Designing a small helical binder for a bacterial histidine kinase

A glycine sits on the helical face of this bacterial histidine kinase. Having no side chain, it leaves a shallow hollow, with asparagines to one side and an alanine and larger hydrophobic residues around the rest. Our binder is a 94-residue miniprotein that lies across this face. All structures and outcomes here are computed, with each effect read from a prediction model's assessment of the interface and none confirmed by experiment.

Target sequence: MSSDIPFPAPKTGKVTFTVQKNVADLRTLFHQLNNQLGIILANAELLESRSDRNDVTVRARHIVSSTVEAIALTDSIRDCTGCSGK

Starting binder: EEFEKEVENMSDEEVREFMKRLLERLREFFKNLPEGSPGQLEMLPLFEEVFRDIAHNPKKLKKFFRRMVKVLLSSMSPEEREEFLEIIYDLLRQ

Structure prediction before any mutation:
């Protein structure tokens, strides 16, 4: 007997399970991503405060600003994922 | 959210003392977590270095506090967030 295509098993149980597993994996990944963003933030703050070179300070300030925006973006994506799980 | 307004309104000395005590309490908090917190334990010494570098500048210190709280809350479980917020409010009541 030939088997179905690996992707499309339109039986209800597989779709529901896949959605739940992906949400749990995403929550763990968001925690891990935010941990790394925190480390990046702290290092950029230290570069900004410790360098007497203006070009380094300007780059560090941009890294701080972009990292803060990345944290906000991860929170927004997480909220959208939670909302879609109705 | 309410605590952010209280910190923003602190005097220079008040915000320095608040941040010092907050970082001390966070060090104990992360050390006592049952499963450990490798990312958070790596972040905290770096945050302590930032504090030492900018403690003399209260405007920078208040901005750093907001950034630090945001990333810590984003990296915490709901239970950890609740305990972290209790630490903040305990310090504000002092």
């Amino acid at each position: 007997m030939s088997s179905d295509i690996p992707f499309p098993a339109p039986k209800t149980g597989k779709v529901t399970f896949t959605v739940q597993k992906n949400v749990a994996d995403l929550r763990t990944l968001f925690h891990q991503l935010n941990n790394q963003l925190g480390i990046i933030l702290a290092n950029a703050e230290l570069l900004e405060s410790r360098s007497d070179r203006n070009d380094v300070t300007v780059r560090a300030r941009h890294i701080v600003s972009s990292t803060v925006e990345a944290i906000a973006l991860t929170d927004s994506i997480r909220d959208c994922t939670g909302c879609s799980g109705k | 959210e309410e605590f952010e307004k209280e910190v923003e309104n602190m005097s220079d000395e008040e915000v320095r003392e608040f941040m010092k005590r907050l970082l001390e309490r966070l060090r104990e908090f992360f050390k006592n977590l049952p499963e450990g917190s490798p990312g958070q334990l790596e972040m905290l010494p770096l945050f302590e270095e930032v504090f030492r570098d900018i403690a003399h500048n209260p405007k920078k210190l208040k901005k750093f506090f907001r950034r630090m709280v945001k990333v810590l809350l984003s990296s915490m479980s709901p239970e950890e967030r609740e305990e972290f917020l209790e630490i903040i409010y305990d310090l504000l009541r002092q």

The glycine is the target's Gly38, and the binder's Met43 and Val71 both rest against it. From the binder's third helix, Glu42, Leu46, Phe47 and Val50 cover the hydrophobic stretch of target Ile39, Ala42 and Leu46, while Glu49 and Asp53 form salt bridges with target Arg50. From the fourth helix, Arg67 pairs with target Glu45, Lys70 pairs with target Asp75, and Ser74 and Ser75 meet target Asn34. Every swap below is in the binder, and each variant is built on and compared with the incumbent, the best design so far.

The first variant, Leu73→Lys, outperforms the starting design in silico. Position 73 lies in the fourth helix, and neither side chain makes lasting contact with the target. Nearby, binder Lys70 gains contact with target Val68 and loses its salt bridge to target Asp75. Lysine may suit an exposed position better than leucine, but the contacts do not explain the gain. Lys73 is carried forward in the new incumbent.

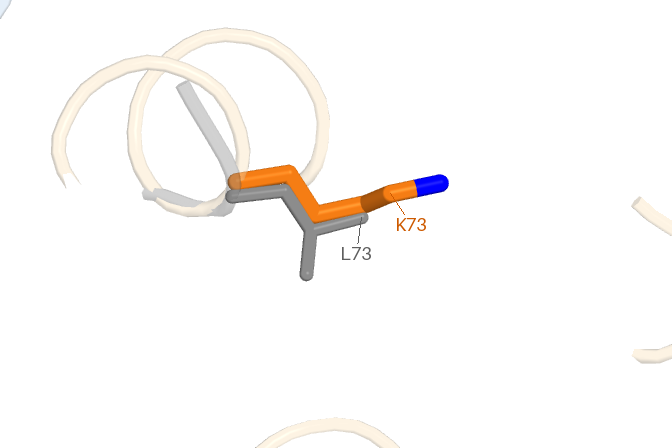
Leu73→Lys, with the old side chain gray and the new one orange; target residues, blue in the close-ups, are too distant to appear here. Only one of the repeated predictions is pictured each time, with dashes for its possible hydrogen bonds; the discussion ignores those that don't recur across predictions.

With Met43→Leu, Leu46→Val, Ser74→Thr and Arg81→Leu together, computed binding goes down sharply. The model can no longer place the binder reliably, so there are no new contacts to read. In the incumbent, Met43 covers target Asn35 and Gly38, Leu46 lies against target Ile39 and Ala42, and Ser74 hydrogen bonds to target Asn34, Asp75 and Arg78. Replacing Arg81 removes a like charge near target Arg78, but any benefit is hidden among the other changes.

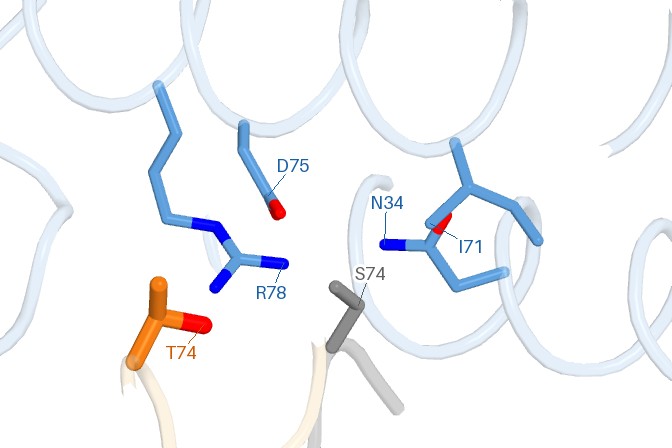
Ser74→Thr laid onto the incumbent's pose, with target Asn34, Ile71, Asp75 and Arg78.

Next come Glu42→Asn, Leu46→Tyr, Ile54→Val and Ser75→Glu, and predicted binding is much weaker. The shorter Asn42 gives up contact with target Ile39. Tyr46 keeps the leucine's partners, and Val54, like the isoleucine, only grazes target Ser49. Glu75 hydrogen bonds to target His31 in place of Asn35. Binder Arg67 gains a salt bridge to target Glu48 but leaves target Leu41, and binder Lys70 leaves target Ile71. New polar links apparently fail to repay the lost packing, though no single swap can be blamed.

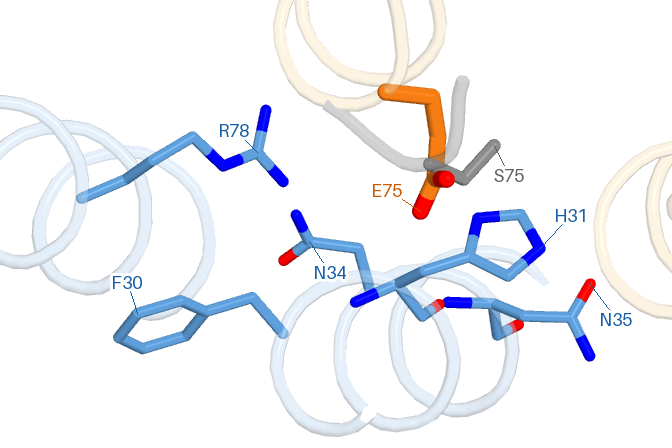
Ser75→Glu, with target Phe30, His31, Asn34, Asn35 and Arg78.

The combination of Glu42→Gln, Glu49→Gly, Arg67→Lys and Val71→Ala is inferior by the score. Gln42 still lies against target Ile39, but Gly49 has no side chain to pair with target Arg50 or cover target Leu46. Lys67 preserves the salt bridge to target Glu45 while losing target Leu41, and Ala71 only brushes the target's Gly38 and Ile71, where valine fitted closely. The interface is thinner in several places, and the cost cannot be divided among them.

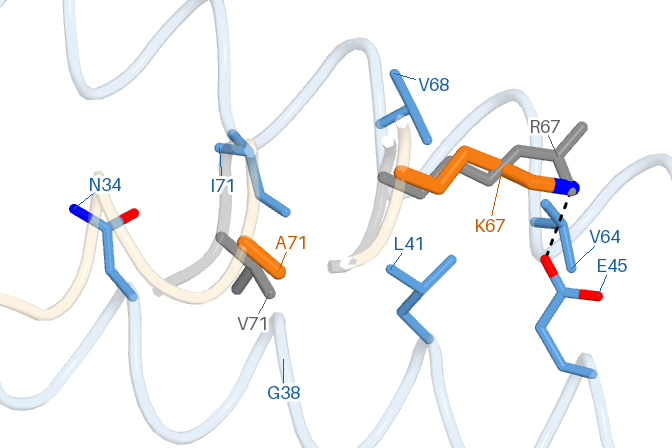
Arg67→Lys and Val71→Ala, with target Gly38, Leu41, Glu45, Val64, Val68 and Ile71.

A variant carrying Phe47→Trp, Phe64→Ser, Lys70→Glu and Met76→Gln underperforms badly in silico, and its placement is uncertain. In the incumbent, the two phenylalanines rest on target Ala42 and Glu45 respectively, Lys70 lies along target Val68, Ile71 and Ala72, and Met76 is in a loop at the rim. Tryptophan could crowd the interface, serine removes an aromatic surface, and Glu70 brings negative charge near target Asp75. Any of these might contribute.

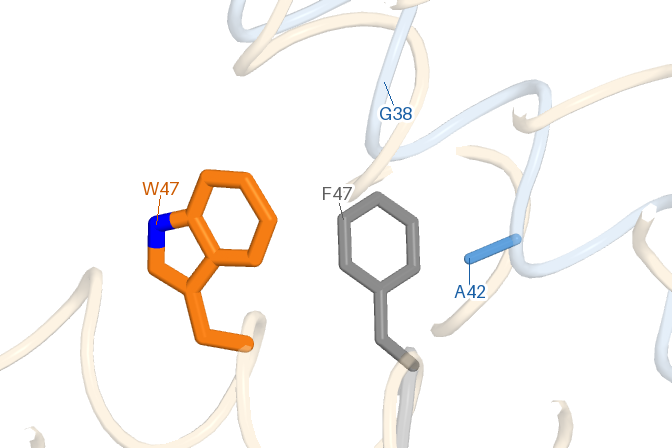
Phe47→Trp modelled on the incumbent's pose, with target Gly38 and Ala42.

Ser74→Ala, made alone, is predicted to weaken binding greatly. No dependable binding arrangement remains. This serine, near the end of the fourth helix, makes backbone hydrogen bonds with target Asn34 and Arg78 and a further hydrogen bond to target Asp75. Alanine differs only in lacking the hydroxyl, so that group probably anchors this polar cluster.

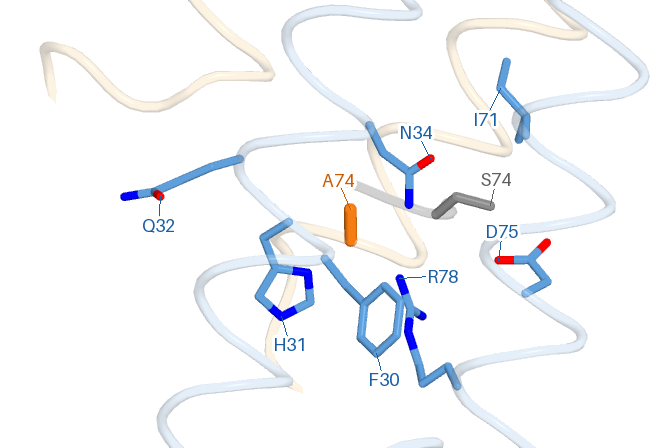
Ser74→Ala placed on the incumbent's pose, with target residues including Asn34, Asp75 and Arg78.

When Glu42→Tyr, Val50→Thr, Phe64→Tyr and Arg67→Ile are combined, computed binding falls steeply. The model finds no convincing complex. Tyrosine adds bulk where Glu42 met target Ile39, and the swaps at 50 and 64 add hydroxyls to side chains that lay against the target around Glu45. Isoleucine cannot reproduce the double role of Arg67, which spans target Leu41, Val64 and Val68 and also pairs with Glu45. Leaving that acid without its partner is one plausible cost.

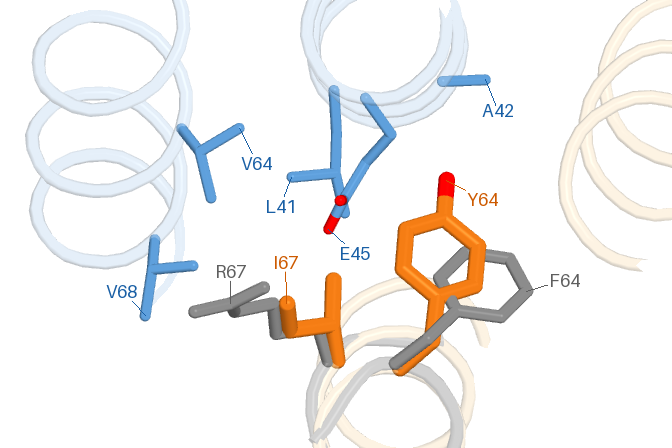
Arg67→Ile and Phe64→Tyr on the incumbent's pose, with target Leu41, Ala42, Glu45, Val64 and Val68.

The single swap Gly36→Ile gives far weaker predicted binding. The binder's position becomes unreliable, although Gly36 has no lasting contact with the target, so contacts offer no explanation. It sits in the loop before the third helix, and glycine permits backbone angles that a branched residue resists. The effect may therefore pass through the binder's own shape.

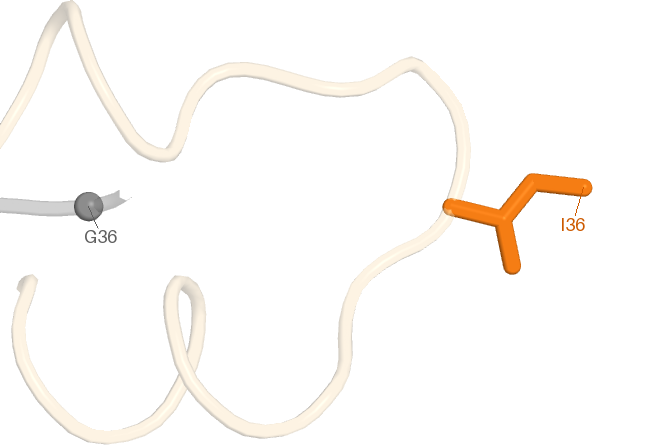
Gly36→Ile overlaid on the incumbent's pose, with no target residue near enough to draw.

Met76→Ile, in the loop after the fourth helix, is markedly inferior by the score. Again the model cannot settle the binder on the target. Methionine only grazes target His31, too little to account for such a loss. Perhaps its long, flexible side chain helps organize the binder around Ser74 and Ser75.

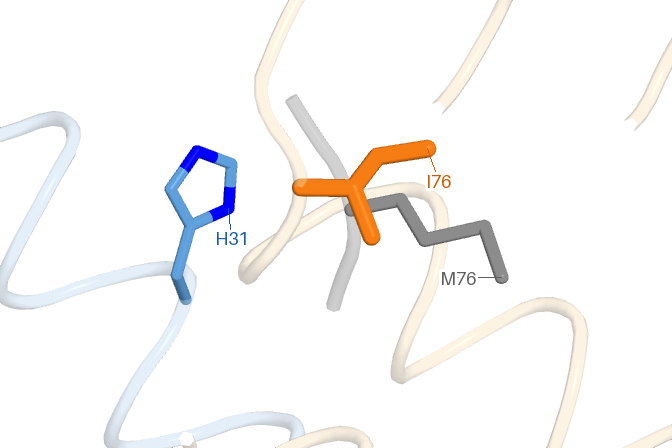
Met76→Ile set on the incumbent's pose, with target His31.

Taken together, Glu42→Arg, Ile54→Met, Arg67→Leu and Ser74→Lys are predicted to weaken binding severely. No trustworthy complex emerges. Arg42 reverses the charge beside target Ile39, and Met54 alters a marginal contact with target Ser49. Leu67 cannot pair with target Glu45, while Lys74 puts a long positive side chain in the serine's place, near target Asp75 but also near target Arg78. The individual effects are unresolved.

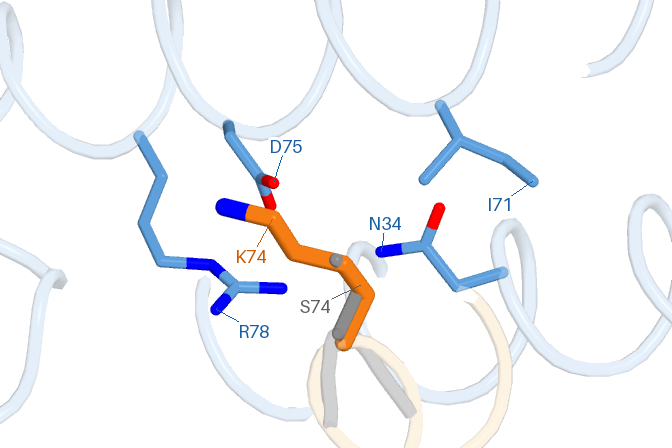
Ser74→Lys laid onto the incumbent's pose, with target Asn34, Ile71, Asp75 and Arg78.

The set Met43→Asn, Leu46→Met, Glu49→Lys and Lys70→Arg underperforms by a wide margin in silico. Its docking is too uncertain to yield contacts. Asparagine shortens the side chain over target Gly38, while Met46 and Arg70 keep the general character of the residues they replace. Lys49 faces target Arg50 with a like charge where there was a salt bridge, a reasonable suspect that this variant does not isolate.

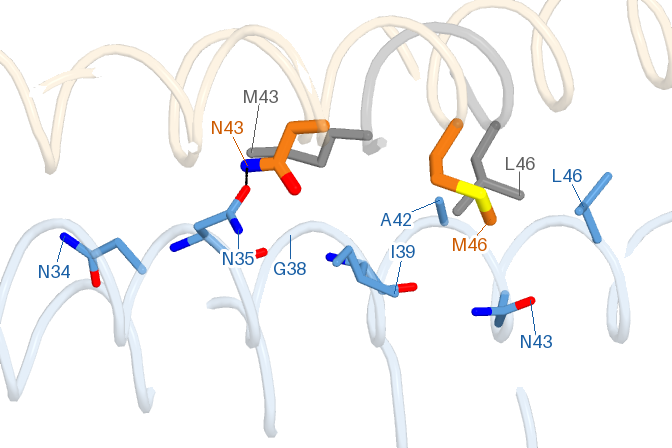
Met43→Asn and Leu46→Met, with target residues including Asn35, Gly38, Ile39, Ala42 and Leu46.

For Ile54→Met, Phe64→Leu, Ser74→His and Met76→Ala, computed binding drops a long way. The binder again lacks a reliable placement. Positions 54 and 76 had only glancing contacts, and Leu64 offers less surface than the ring that met target Glu45. Histidine can hydrogen bond, but it is much bulkier than Ser74 and may not fit among the target's Asn34, Asp75 and Arg78.

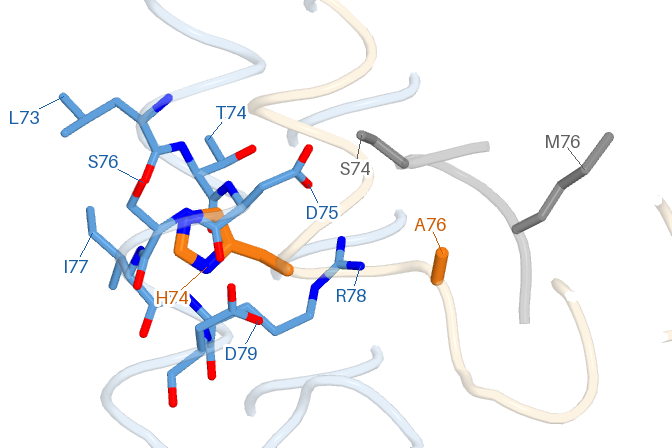
Ser74→His and Met76→Ala on the incumbent's pose, with the target stretch from Leu73 to Asp79.

Now Ser74→Thr appears by itself, and predicted binding is far weaker. The model loses its well-defined complex even though threonine retains a hydroxyl. The added methyl group may crowd the site or misdirect the hydrogen bond to target Asp75. Together with alanine, this suggests that the position needs both a hydroxyl and small size. This swap would also suffice to explain the second variant's result.

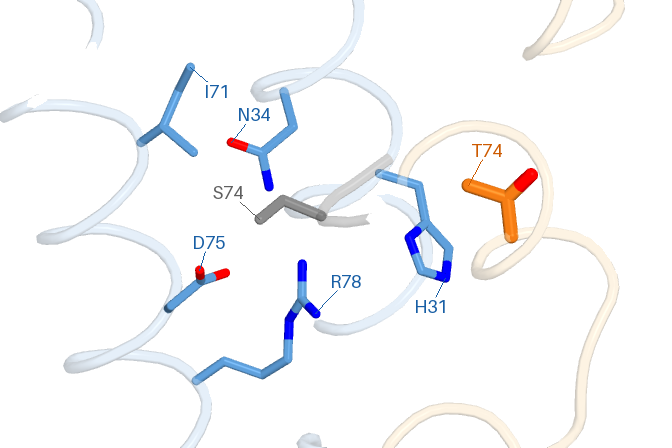
Ser74→Thr placed on the incumbent's pose, with target His31, Asn34, Ile71, Asp75 and Arg78.

Glu49→His is strongly inferior by the score. Histidine still lies against target Leu46, but the salt bridge to target Arg50 is gone. Packing shifts too: binder Val50 leaves target Ala42, and binder Val71 replaces Arg67 against target Leu41. Since this is a lone swap, we can infer that the negative charge matters, which fits the earlier glycine and lysine variants.

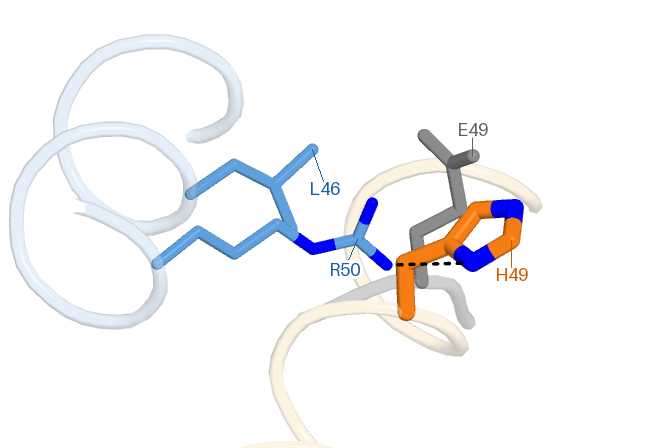
Glu49→His, with target Leu46 and Arg50.

With Met43→Asp, computed binding goes down heavily. Aspartate hardly reaches target Asn35 and Gly38, which methionine covered. Binder Glu42, Asp53 and Ser75 also lose packing against the target, while binder Pro38 picks up target His31. A short, charged side chain probably suits the glycine hollow poorly, leaving space unfilled and its charge without a partner.

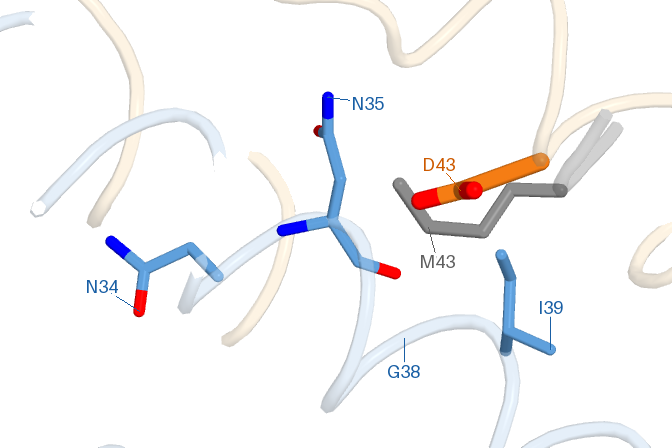
Met43→Asp, with target Asn34, Asn35, Gly38 and Ile39.

Gln40→Gly leaves predicted binding about the same. The glutamine, early in the third helix, only skims target Asn35. Glycine loses that touch, and binder Ser75 no longer rests against target Asn34, with little consequence. This side chain seems dispensable, and the incumbent stays.

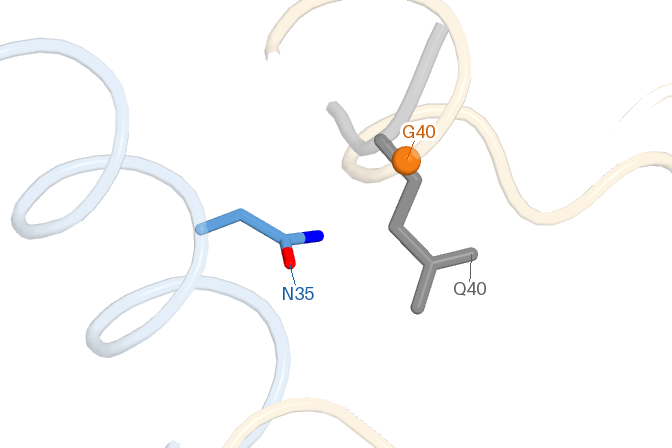
Gln40→Gly, with target Asn35.

The combination of Met43→Gln, Lys70→Leu, Val71→Ala and Pro78→Asp is predicted to strengthen binding. Glutamine, neutral and similar in length to methionine, still covers target Gly38 and adds a hydrogen bond to target Asn35. Leu70 offers a hydrophobic side chain to target Ile71, though it gives up the lysine's contacts with target Val68 and Ala72. Ala71 makes only light contact, Asp78 has no lasting partner, and binder Val50 leaves target Ala42. The new hydrogen bond is an attractive explanation, but no swap can claim the gain alone, and Ala71 also appeared in a variant with weaker predicted binding. All four are carried forward.

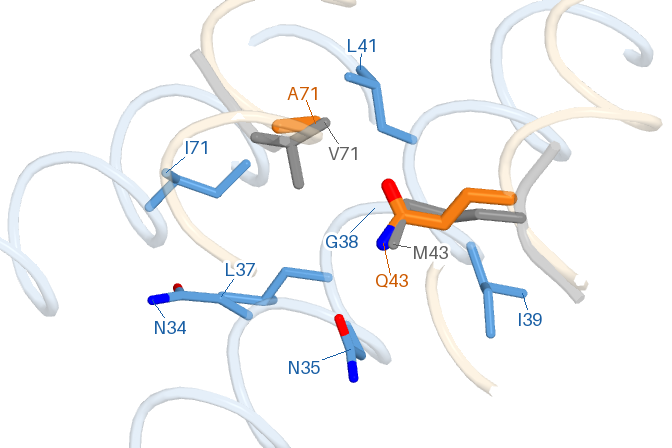
Met43→Gln and Val71→Ala, with target residues including Asn35, Gly38, Leu41 and Ile71.

This variant is the best overall. It carries Gln43, Leu70, Ala71, Lys73 and Asp78, outperforms the starting design in silico, and has a confidently predicted interface.

Final binder: EEFEKEVENMSDEEVREFMKRLLERLREFFKNLPEGSPGQLEQLPLFEEVFRDIAHNPKKLKKFFRRMVLALKSSMSDEEREEFLEIIYDLLRQ

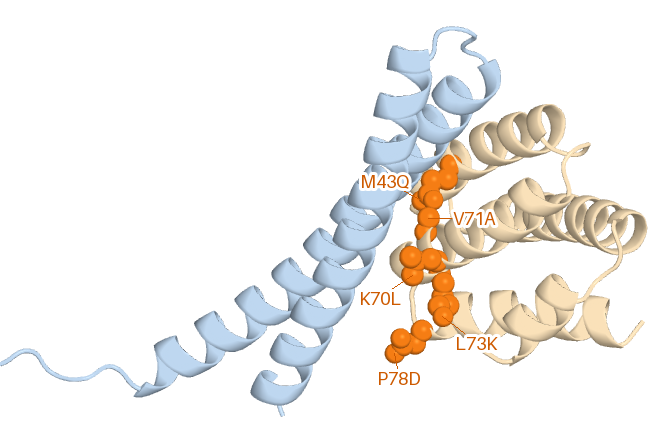
The final complex, with the target pale blue, the binder pale orange and the side chains that differ from the start as orange spheres.

The predictions favor a binder with a hydrophobic middle held between polar anchors. At one end they favor serine at 74, hydrogen bonded among target Asn34, Asp75 and Arg78. At the other they favor an acid at 49 facing target Arg50, accompanied by Asp53, which was never varied. Over target Gly38, position 43 appears to suit a long, neutral side chain such as glutamine or methionine. Leu46, Phe47, Val50 and Leu70 supply the hydrophobic cover, and Arg67 combines packing with a salt bridge to target Glu45, although these positions were changed only in groups.

The predictions argue against removing the hydroxyl or adding bulk at 74, losing the negative charge at 49, and placing a short acid at 43. They also favor keeping Gly36 and Met76 in the binder's loops, where isoleucine is costly even though these residues make little or no contact with the target.